# Antibody side chains at the surface of a STAS/SEC14 domain

A glutamate on a target loop, surrounded by heavy-chain residues, is the most distinctive feature of this site. Beside it lies a largely hydrophobic stretch of helix and strand. The target is a STAS/SEC14 domain-containing protein from Cytophagales, and the binder is an antibody Fv. All structures and binding effects here are predicted by computation, not measured.

Target sequence: MMVSRPTRIYFENLVGSLLEHPDGYAIVQYNAGKRILTDLQAFLTHASQLLRTRSWNKILADQSAMAPFTEEESTWIKQYWLARSEQPIFGAIVLPEDVFARLSVNNLVSEAESAALTYRVFDNTIDAAAWLHTQS

Starting antibody: VH: EVQLVESGGGLVQPGGSLRLSCAASGFTFSDYLMNWVRQAPGKGLEWVGQILRKSSGGTTHYAESVKGRFTISRDDSKNSLYLQMNSLKTEDTAVYYCARLPRLGRSTEMYWGQGTTVTVSS VL: DIVMTQTPLSLSVTPGQPASISCKSSQSLLFLGQFDLLNWVLQKPGQSPQRLIYEASNRDSGVPDRFSGSGSGTDFTLKISRVEAEDVGVYYCMQTLFLLTFGQGTKLEIK

Backbone model:
Amino acid sequence: MMVSRPTRIYFENLVGSLLEHPDGYAIVQYNAGKRILTDLQAFLTHASQLLRTRSWNKILADQSAMAPFTEEESTWIKQYWLARSEQPIFGAIVLPEDVFARLSVNNLVSEAESAALTYRVFDNTIDAAAWLHTQS
Amino acid sequence: EVQLVESGGGLVQPGGSLRLSCAASGFTFSDYLMNWVRQAPGKGLEWVGQILRKSSGGTTHYAESVKGRFTISRDDSKNSLYLQMNSLKTEDTAVYYCARLPRLGRSTEMYWGQGTTVTVSS
Amino acid sequence: DIVMTQTPLSLSVTPGQPASISCKSSQSLLFLGQFDLLNWVLQKPGQSPQRLIYEASNRDSGVPDRFSGSGSGTDFTLKISRVEAEDVGVYYCMQTLFLLTFGQGTKLEIK
């Protein structure tokens, strides 16, 4: 009888990879390097679709390699988060290593207010996954 | 057990160059941002610079006092961190530490090497 | 760069007496409105530095409860409720919000 399953790639583009974790959460893993806005929009739209399709409410956002969000990207993300009327989700965020990327995440999260997202930040994926495991 | 072992220190004249090495063991070196920190004789700790993981683009950052003169690099296949020091000045005289330092405080521990001594004098 | 300023730079304490060290940063260290990215580090004579406090007020594993950190934003304090002989060394505050910066250090000595 199968006890565990490997992580599977659901979608990927130049922004990064969306993975299905066997414990029932999505991994949103960002690549290094500059992005094109439409690729970021596609990436995050597929992340929302994965949660919907699987009826999942947990995301591990691995931003460790991520380049800073641009102003245009930040504006779209804020509008996307604010426009959500879906079920509450839990987000474990592994923060960027790049100091400027980390500051862009800080600015984005500080300006965003959403009752639909419960989040916590980490500097590694092990602690992030452990926290998600404790959420209902 | 995490170990960081620096080498390559020595006596060098002002204007000279020196390359320091740091051998890492007991952890997956490629998964970590690494730092150099120095301490001049009888003085406090001074952060020298850092290098991100290659998976994060391998970006480097430096203290203003060494910018343009020092270059940090890494070779993940050898679990090694390097500091190339050019145009050395007498104020660069210090013990140089290779370090894995926290960015957030949660569950991340500090690990330091024993240091290697660089003396810059005529 | 974020500048970290410690006071005092030297401290002479009778064993069993309290000690207090101040650290001020040139900018707020508050991250996400929740976390002060300020650490306290001790370098004992002849040893590599060790962390005592992370996120301004959390003791690291194995650190005695006579050490406590407090403060937020730009002003931080390390307190030792009862100084012991093993507490001798140089204490540094260290910020990790933007790169890394140490304070000048506070040398603690036993009187």
């Amino acid at each position: 009888m199968m006890v565990s399953r490997p992580t599977r790639i659901y979608f990927e583009n130049l922004v990064g990879s969306l993975l299905e974790h066997p414990d029932g959460y999505a991994i949103v893993q960002y690549n290094a390097g500059k992005r094109i806005l439409t690729d970021l929009q596609a990436f995050l739209t597929h992340a929302s679709q994965l949660l919907r399709t699987r009826s999942w409410n947990k995301i591990l956002a691995d931003q460790s390699a991520m380049a800073p969000f641009t102003e245009e990207e930040s504006t779209w993300i804020k509008q996307y988060w604010l426009a959500r009327s879906e079920q509450p989700i839990f987000g474990a965020i592994v923060l960027p290593e790049d100091v400027f990327a980390r500051l862009s995440v800080n600015n984005l999260v500080s300006e965003a207010e959403s009752a639909a997202l419960t989040y916590r930040v980490f500097d590694n994926t092990i602690d992030a996954a452990a926290w998600l495991h404790t959420q209902s | 057990e995490v170990q960081l072992v620096e080498s390559g220190g020595g006596l060098v004249q002002p204007g000279g160059s020196l390359r320091l090495s740091c051998a890492a063991s007991g952890f997956t070196f490629s998964d970590y941002l690494m730092n150099w920190v120095r301490q001049a004789p009888g003085k406090g700790l001074e952060w020298v610079g850092q290098i991100l993981r290659k998976s994060s683009g391998g970006t480097t950052h430096y203290a203003e006092s060494v910018k343009g003169r020092f270059t940090i690099s890494r070779d993940d296949s050898k679990n090694s961190l390097y500091l190339q020091m050019n145009s050395l000045k007498t104020e660069d005289t210090a013990v140089y530490y290779c370090a894995r330092l926290p960015r957030l405080g949660r569950s991340t521990e500090m690990y330091w090497g024993q240091g290697t001594t660089v003396t810059v004098s005529s | 760069d974020i500048v970290m300023t410690q006071t005092p730079l030297s401290l002479s304490v009778t064993p069993g007496q309290p000690a207090s060290i101040s650290c001020k940063s040139s900018q707020s260290l508050l991250f996400l409105g929740q976390f002060d990215l300020l650490n306290w580090v001790l370098q004992k004579p002849g040893q590599s530095p060790q962390r005592l406090i992370y996120e301004a007020s959390n003791r690291d594993s194995g650190v005695p409860d006579r050490f406590s950190g407090s403060g937020s934003g730009t002003d931080f304090t390390l307190k030792i409720s009862r100084v012991e002989a093993e507490d001798v060394g140089v204490y540094y505050c260290m910020q990790t919000l933007f790169l890394l910066t140490f304070g000048q250090g506070t040398k603690l000595e036993i009187k």

Antibody residues are marked heavy or light and numbered sequentially along each chain; all others belong to the target. Each mutant is compared with the reference, the best design up to that point.

## 1. Light F31W

Q: What does light F31W, a larger ring in CDR-L1, do?

A: The predicted effect is negative, so the start remains the reference. Phenylalanine rests against L95 and N106. Tryptophan keeps both, reaches R102 and V121, and hydrogen-bonds to the R102 backbone. These added contacts do not explain the loss, though the bulkier ring may be hard to accommodate.

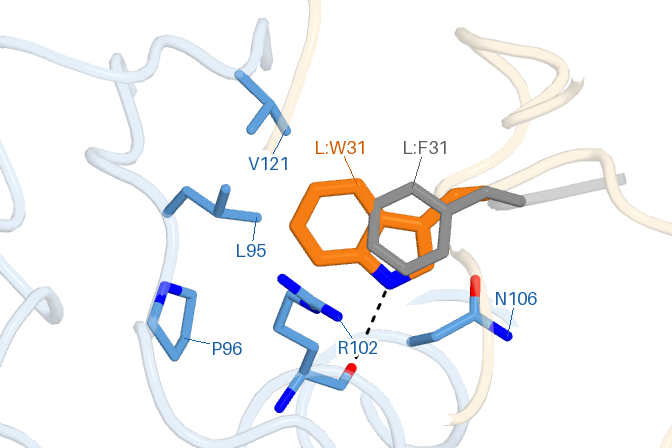
Light F31W, with the old side chain in gray, the new in orange, and target residues including L95, R102 and N106 in blue. These views use one predicted model apiece and draw its polar contacts as dashes; the description keeps to bonds found in a majority of the models.

## 2. Heavy R53H/S56P

Q: How does heavy R53H/S56P fare in CDR-H2?

A: The predicted effect is neutral, and neither swap is kept. Histidine trades arginine's salt bridge with E97, the loop glutamate, for a hydrogen bond. Proline loses serine's hydrogen bonds to E97 and the S64 backbone. Heavy K54 may compensate by meeting S64 and A65 and forming a backbone hydrogen bond to E97.

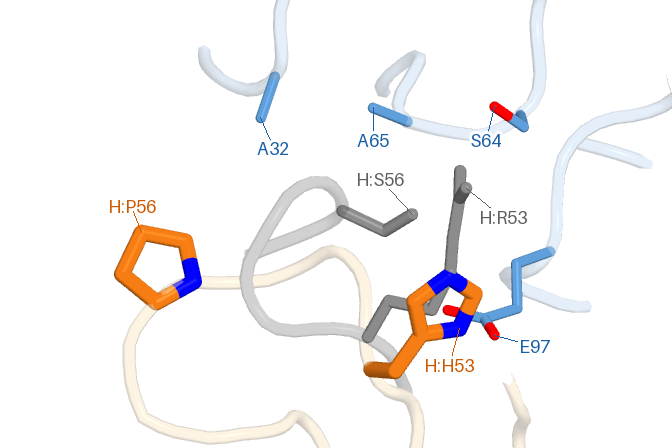
Heavy R53H/S56P beside target S64, A65 and E97.

## 3. Light L32F

Q: What follows when light L32F puts a ring in place of a CDR-L1 leucine?

A: The predicted effect is positive, and this mutant becomes the reference. Leucine touches N106, V109 and V121. Phenylalanine adds L95, V105 and Y119, although a backbone hydrogen bond to N106 is absent in this model. The broad ring probably fills the hydrophobic space between helix and strand more completely.

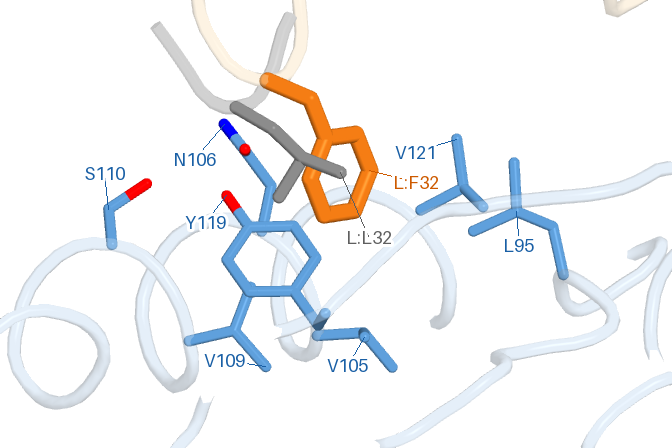
Light L32F among target L95, V105, N106, V109, Y119 and V121.

## 4. Heavy L33K/S56Y

Q: What comes of heavy L33K/S56Y, spanning CDR-H1 and CDR-H2?

A: The pair has a negative predicted effect and is dropped. Lysine retains leucine's contact with E97 and hydrogen-bonds to its backbone, but brings positive charge near R102. Tyrosine exchanges serine's hydrogen bond to E97 for one to S64 and lies against S64, A65 and E97. This mutant alone cannot assign blame.

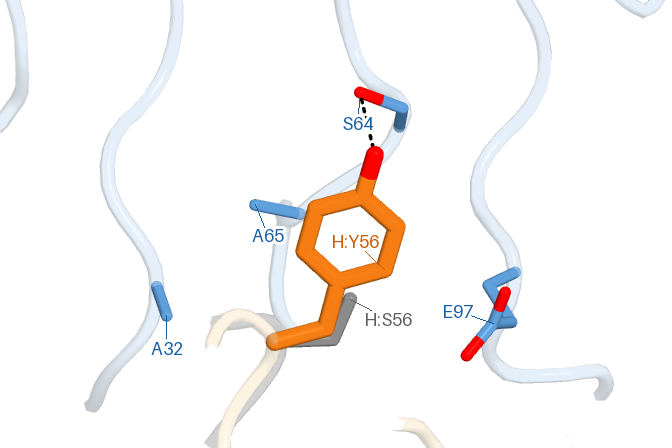
Heavy S56Y with target A32, S64, A65 and E97.

## 5. Heavy L33K

Q: What does heavy L33K do alone?

A: Its predicted effect is negative, so leucine stays. Lysine again touches E97 while sitting near R102. Charge repulsion, or the cost of partly burying a charge, is a plausible cause, even though heavy R103 is no longer close to R102. The lysine could therefore account for the previous loss too.

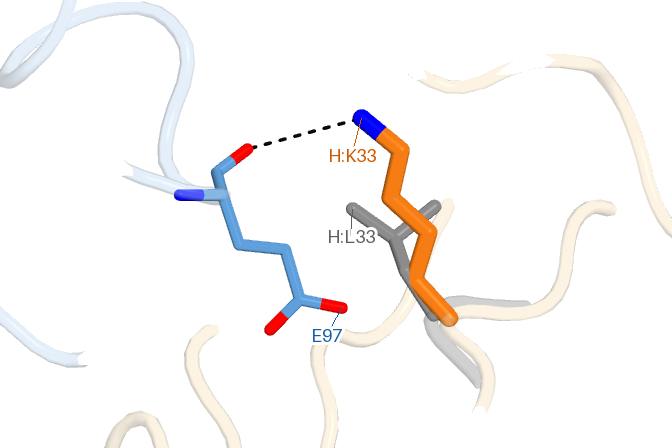
Heavy L33K next to target E97.

## 6. Heavy T59Y/L104V

Q: How does heavy T59Y/L104V compare with the reference?

A: The predicted effect is neutral, and the reference stands. In CDR-H2, tyrosine only grazes D98, as threonine does. In CDR-H3, valine keeps leucine's contact with L95 but meets R102 instead of D123. Either aliphatic side chain may be enough to cover L95.

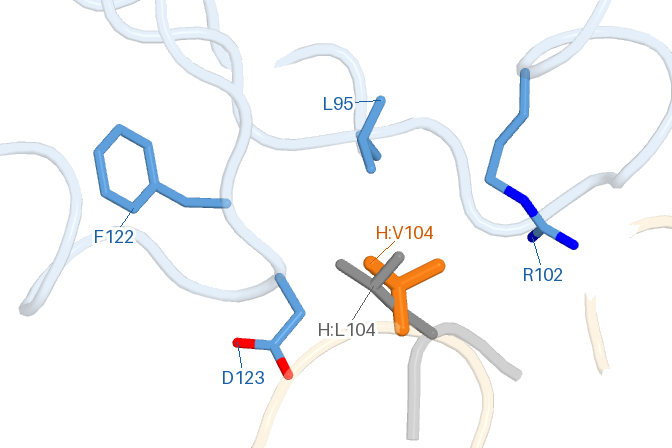
Heavy L104V near target L95, R102, F122 and D123.

## 7. Light F31L

Q: What happens when light F31L removes a ring from CDR-L1?

A: With a positive predicted effect, the swap joins the reference. Phenylalanine at this stage touches L95, R102 and N106, whereas leucine settles against N106, and nearby light Q34 gains contact with V121. Taken with the tryptophan result, this suggests that a smaller side chain lets the loop sit more comfortably.

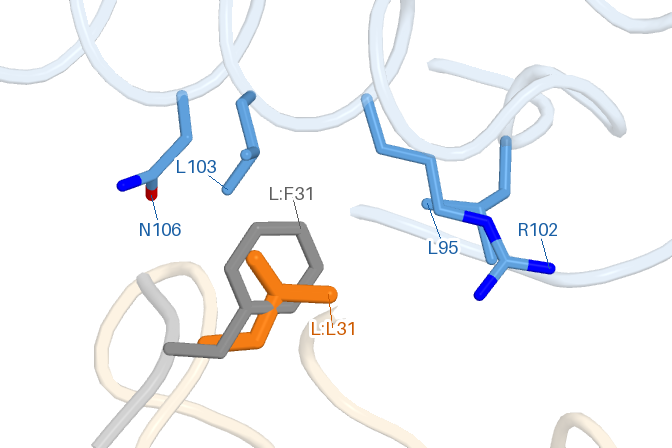
Light F31L with target L95, R102, L103 and N106.

## 8. Light F32V

Q: Where does light F32V, a short branched side chain in CDR-L1, leave the design?

A: The predicted effect is negative, and phenylalanine is retained. Valine preserves the backbone hydrogen bond to N106 and still touches N106 and V121, but loses L95, V105, V109 and Y119. Heavy L104 also parts from L95, and light Q34 from V121. Like leucine, valine appears too small for this patch.

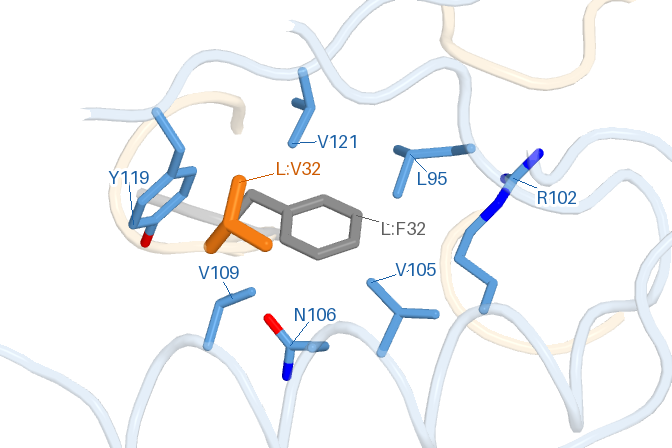
Light F32V amid target V105, N106, V109, Y119 and V121.

## 9. Light L100P

Q: What is the result of light L100P in CDR-L3?

A: Its predicted effect is positive, so proline is carried forward. Neither residue holds a lasting contact with the target. Neighboring light L99, however, now meets target F100, while light L31 loses its N106 contact and light F32 its backbone hydrogen bond there. Proline restricts the backbone and may help indirectly by shaping the loop.

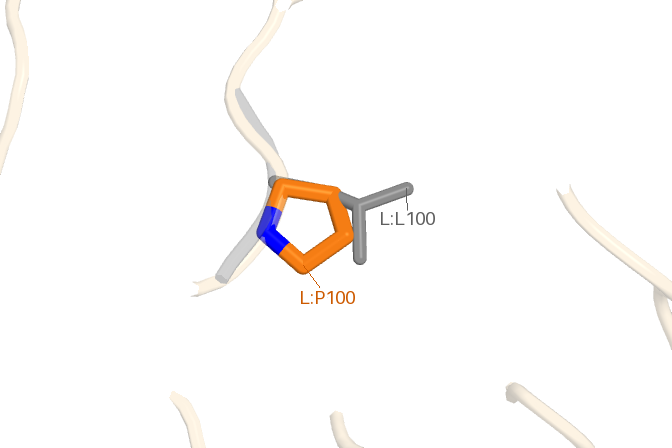
Light L100P, with no target residue near enough to be drawn.

## 10. Heavy R103L/light F35I

Q: How does heavy R103L/light F35I, in CDR-H3 and CDR-L1, turn out?

A: The predicted effect is neutral, and the pair is set aside. Arginine forms a salt bridge with E97 but lies near the like-charged R102. Leucine gives up both the attraction and the repulsion, which may roughly cancel, and rests against L95 and R102. Isoleucine maintains phenylalanine's contact with V121.

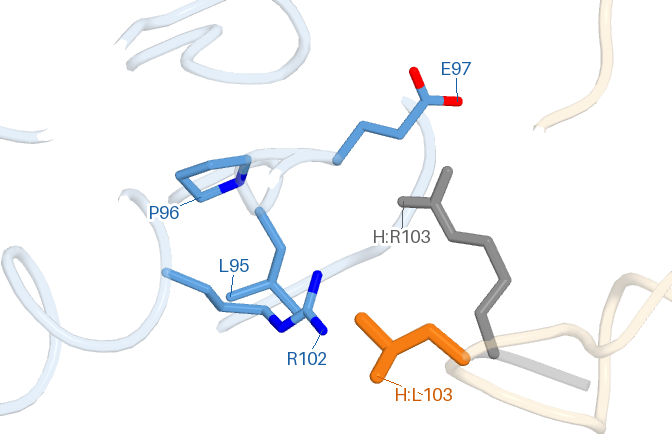
Heavy R103L beside target L95, P96, E97 and R102.

## 11. Heavy R103L/light L97F

Q: What about heavy R103L/light L97F, where the second swap lies in CDR-L3?

A: Together they have a positive predicted effect, and both enter the reference. Heavy L103 again replaces charge interactions with packing against L95 and R102. Light L97 only brushes V99 and R102, whereas phenylalanine makes a nonpolar contact with target L103. The previous mutant hints that this ring matters, but neither swap is tested alone.

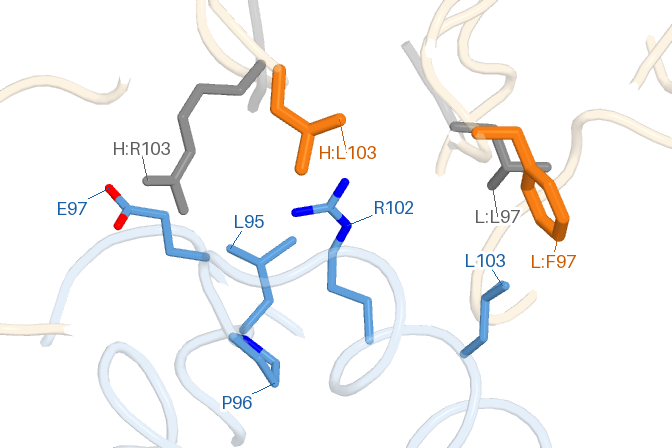
Heavy R103L/light L97F with target L95, E97, R102 and L103.

## 12. Light F98A

Q: What does trimming a CDR-L3 ring with light F98A do?

A: The predicted effect is neutral, leaving the reference unchanged. Phenylalanine lies against target F100 and L103, while alanine scarcely reaches V99 and L103. The contacts do not explain why losing this packing is tolerated.

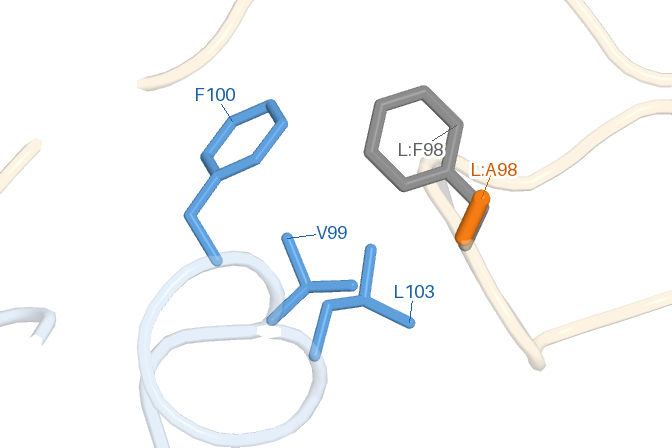
Light F98A near target V99, F100 and L103.

## 13. Heavy S56N/light L31Y

Q: How does the design respond to heavy S56N/light L31Y?

A: The predicted effect is negative, and both swaps are discarded. Asparagine hydrogen-bonds to E97 as serine does, and adds a bond to the S64 backbone and packing with A65 and E97. Tyrosine extends beyond leucine's N106 contact to L95 and R102, bonding to the R102 backbone much as tryptophan does. That resemblance casts suspicion on the ring, though asparagine may contribute.

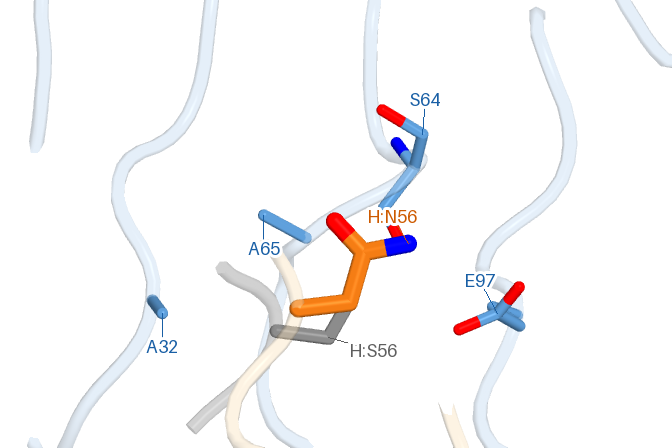
Heavy S56N alongside target S64, A65 and E97.

## 14. Heavy G57S

Q: What does adding a small CDR-H2 side chain through heavy G57S bring?

A: Its predicted effect is neutral, so glycine stays. Glycine skims A32, and serine makes only glancing contact with A32 and G33. The position seems too peripheral for this small change to matter.

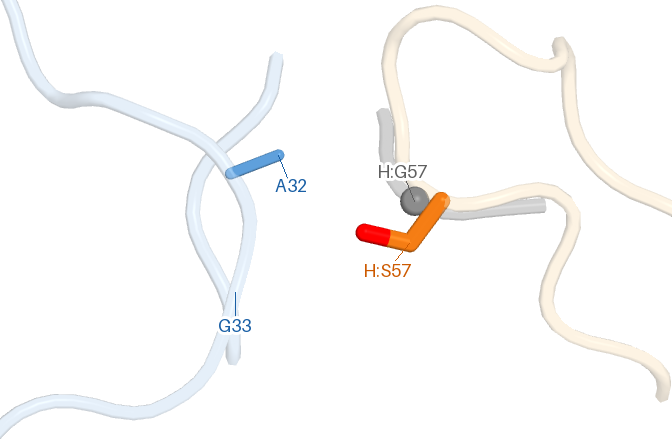
Heavy G57S next to target A32 and G33.

## 15. Heavy L33Y

Q: How does an aromatic residue in CDR-H1, heavy L33Y, perform?

A: The predicted effect is neutral, and leucine remains. Both side chains lean on E97, while heavy L103 shifts its contact from R102 to E97. Given the lysine result, this position appears more tolerant of bulk than of positive charge.

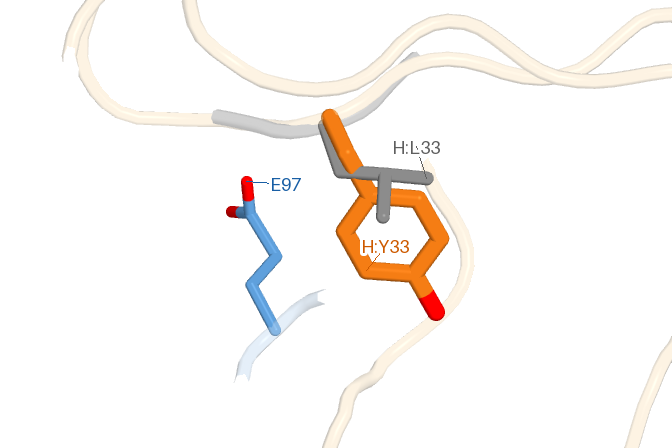
Heavy L33Y beside target E97.

## The resulting design

The best design carries heavy R103L and light F31L/L32F/L97F/L100P. Relative to the start, the predicted effect is large and positive, and the interface is modelled with confidence.

Final antibody: VH: EVQLVESGGGLVQPGGSLRLSCAASGFTFSDYLMNWVRQAPGKGLEWVGQILRKSSGGTTHYAESVKGRFTISRDDSKNSLYLQMNSLKTEDTAVYYCARLPLLGRSTEMYWGQGTTVTVSS VL: DIVMTQTPLSLSVTPGQPASISCKSSQSLLLFGQFDLLNWVLQKPGQSPQRLIYEASNRDSGVPDRFSGSGSGTDFTLKISRVEAEDVGVYYCMQTFFLPTFGQGTKLEIK

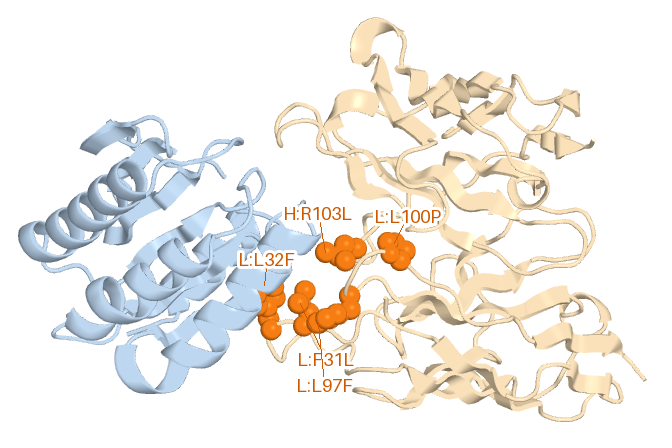
The final complex, with the target in pale blue, the antibody in pale orange and side chains that differ from the start as orange spheres.

## What this target wants

Along the helix and strand, the predictions favor hydrophobic side chains of well-matched size. Light F32 spans V105, N106, V109, Y119 and V121, with the smaller light L31 beside it. In CDR-L3 they favor light P100, perhaps for loop shape. They also favor light F97 against target L103, together with heavy L103 against L95 and R102.

Around E97, the best model keeps nonpolar heavy L33 and heavy L52, a salt bridge from heavy R53 and a hydrogen bond from heavy S56, although those last two can be replaced together with little predicted change.

The predictions disfavor lysine at heavy 33 near R102, smaller aliphatic residues at light 32, and aromatic rings at light 31, even when those rings touch more of the target.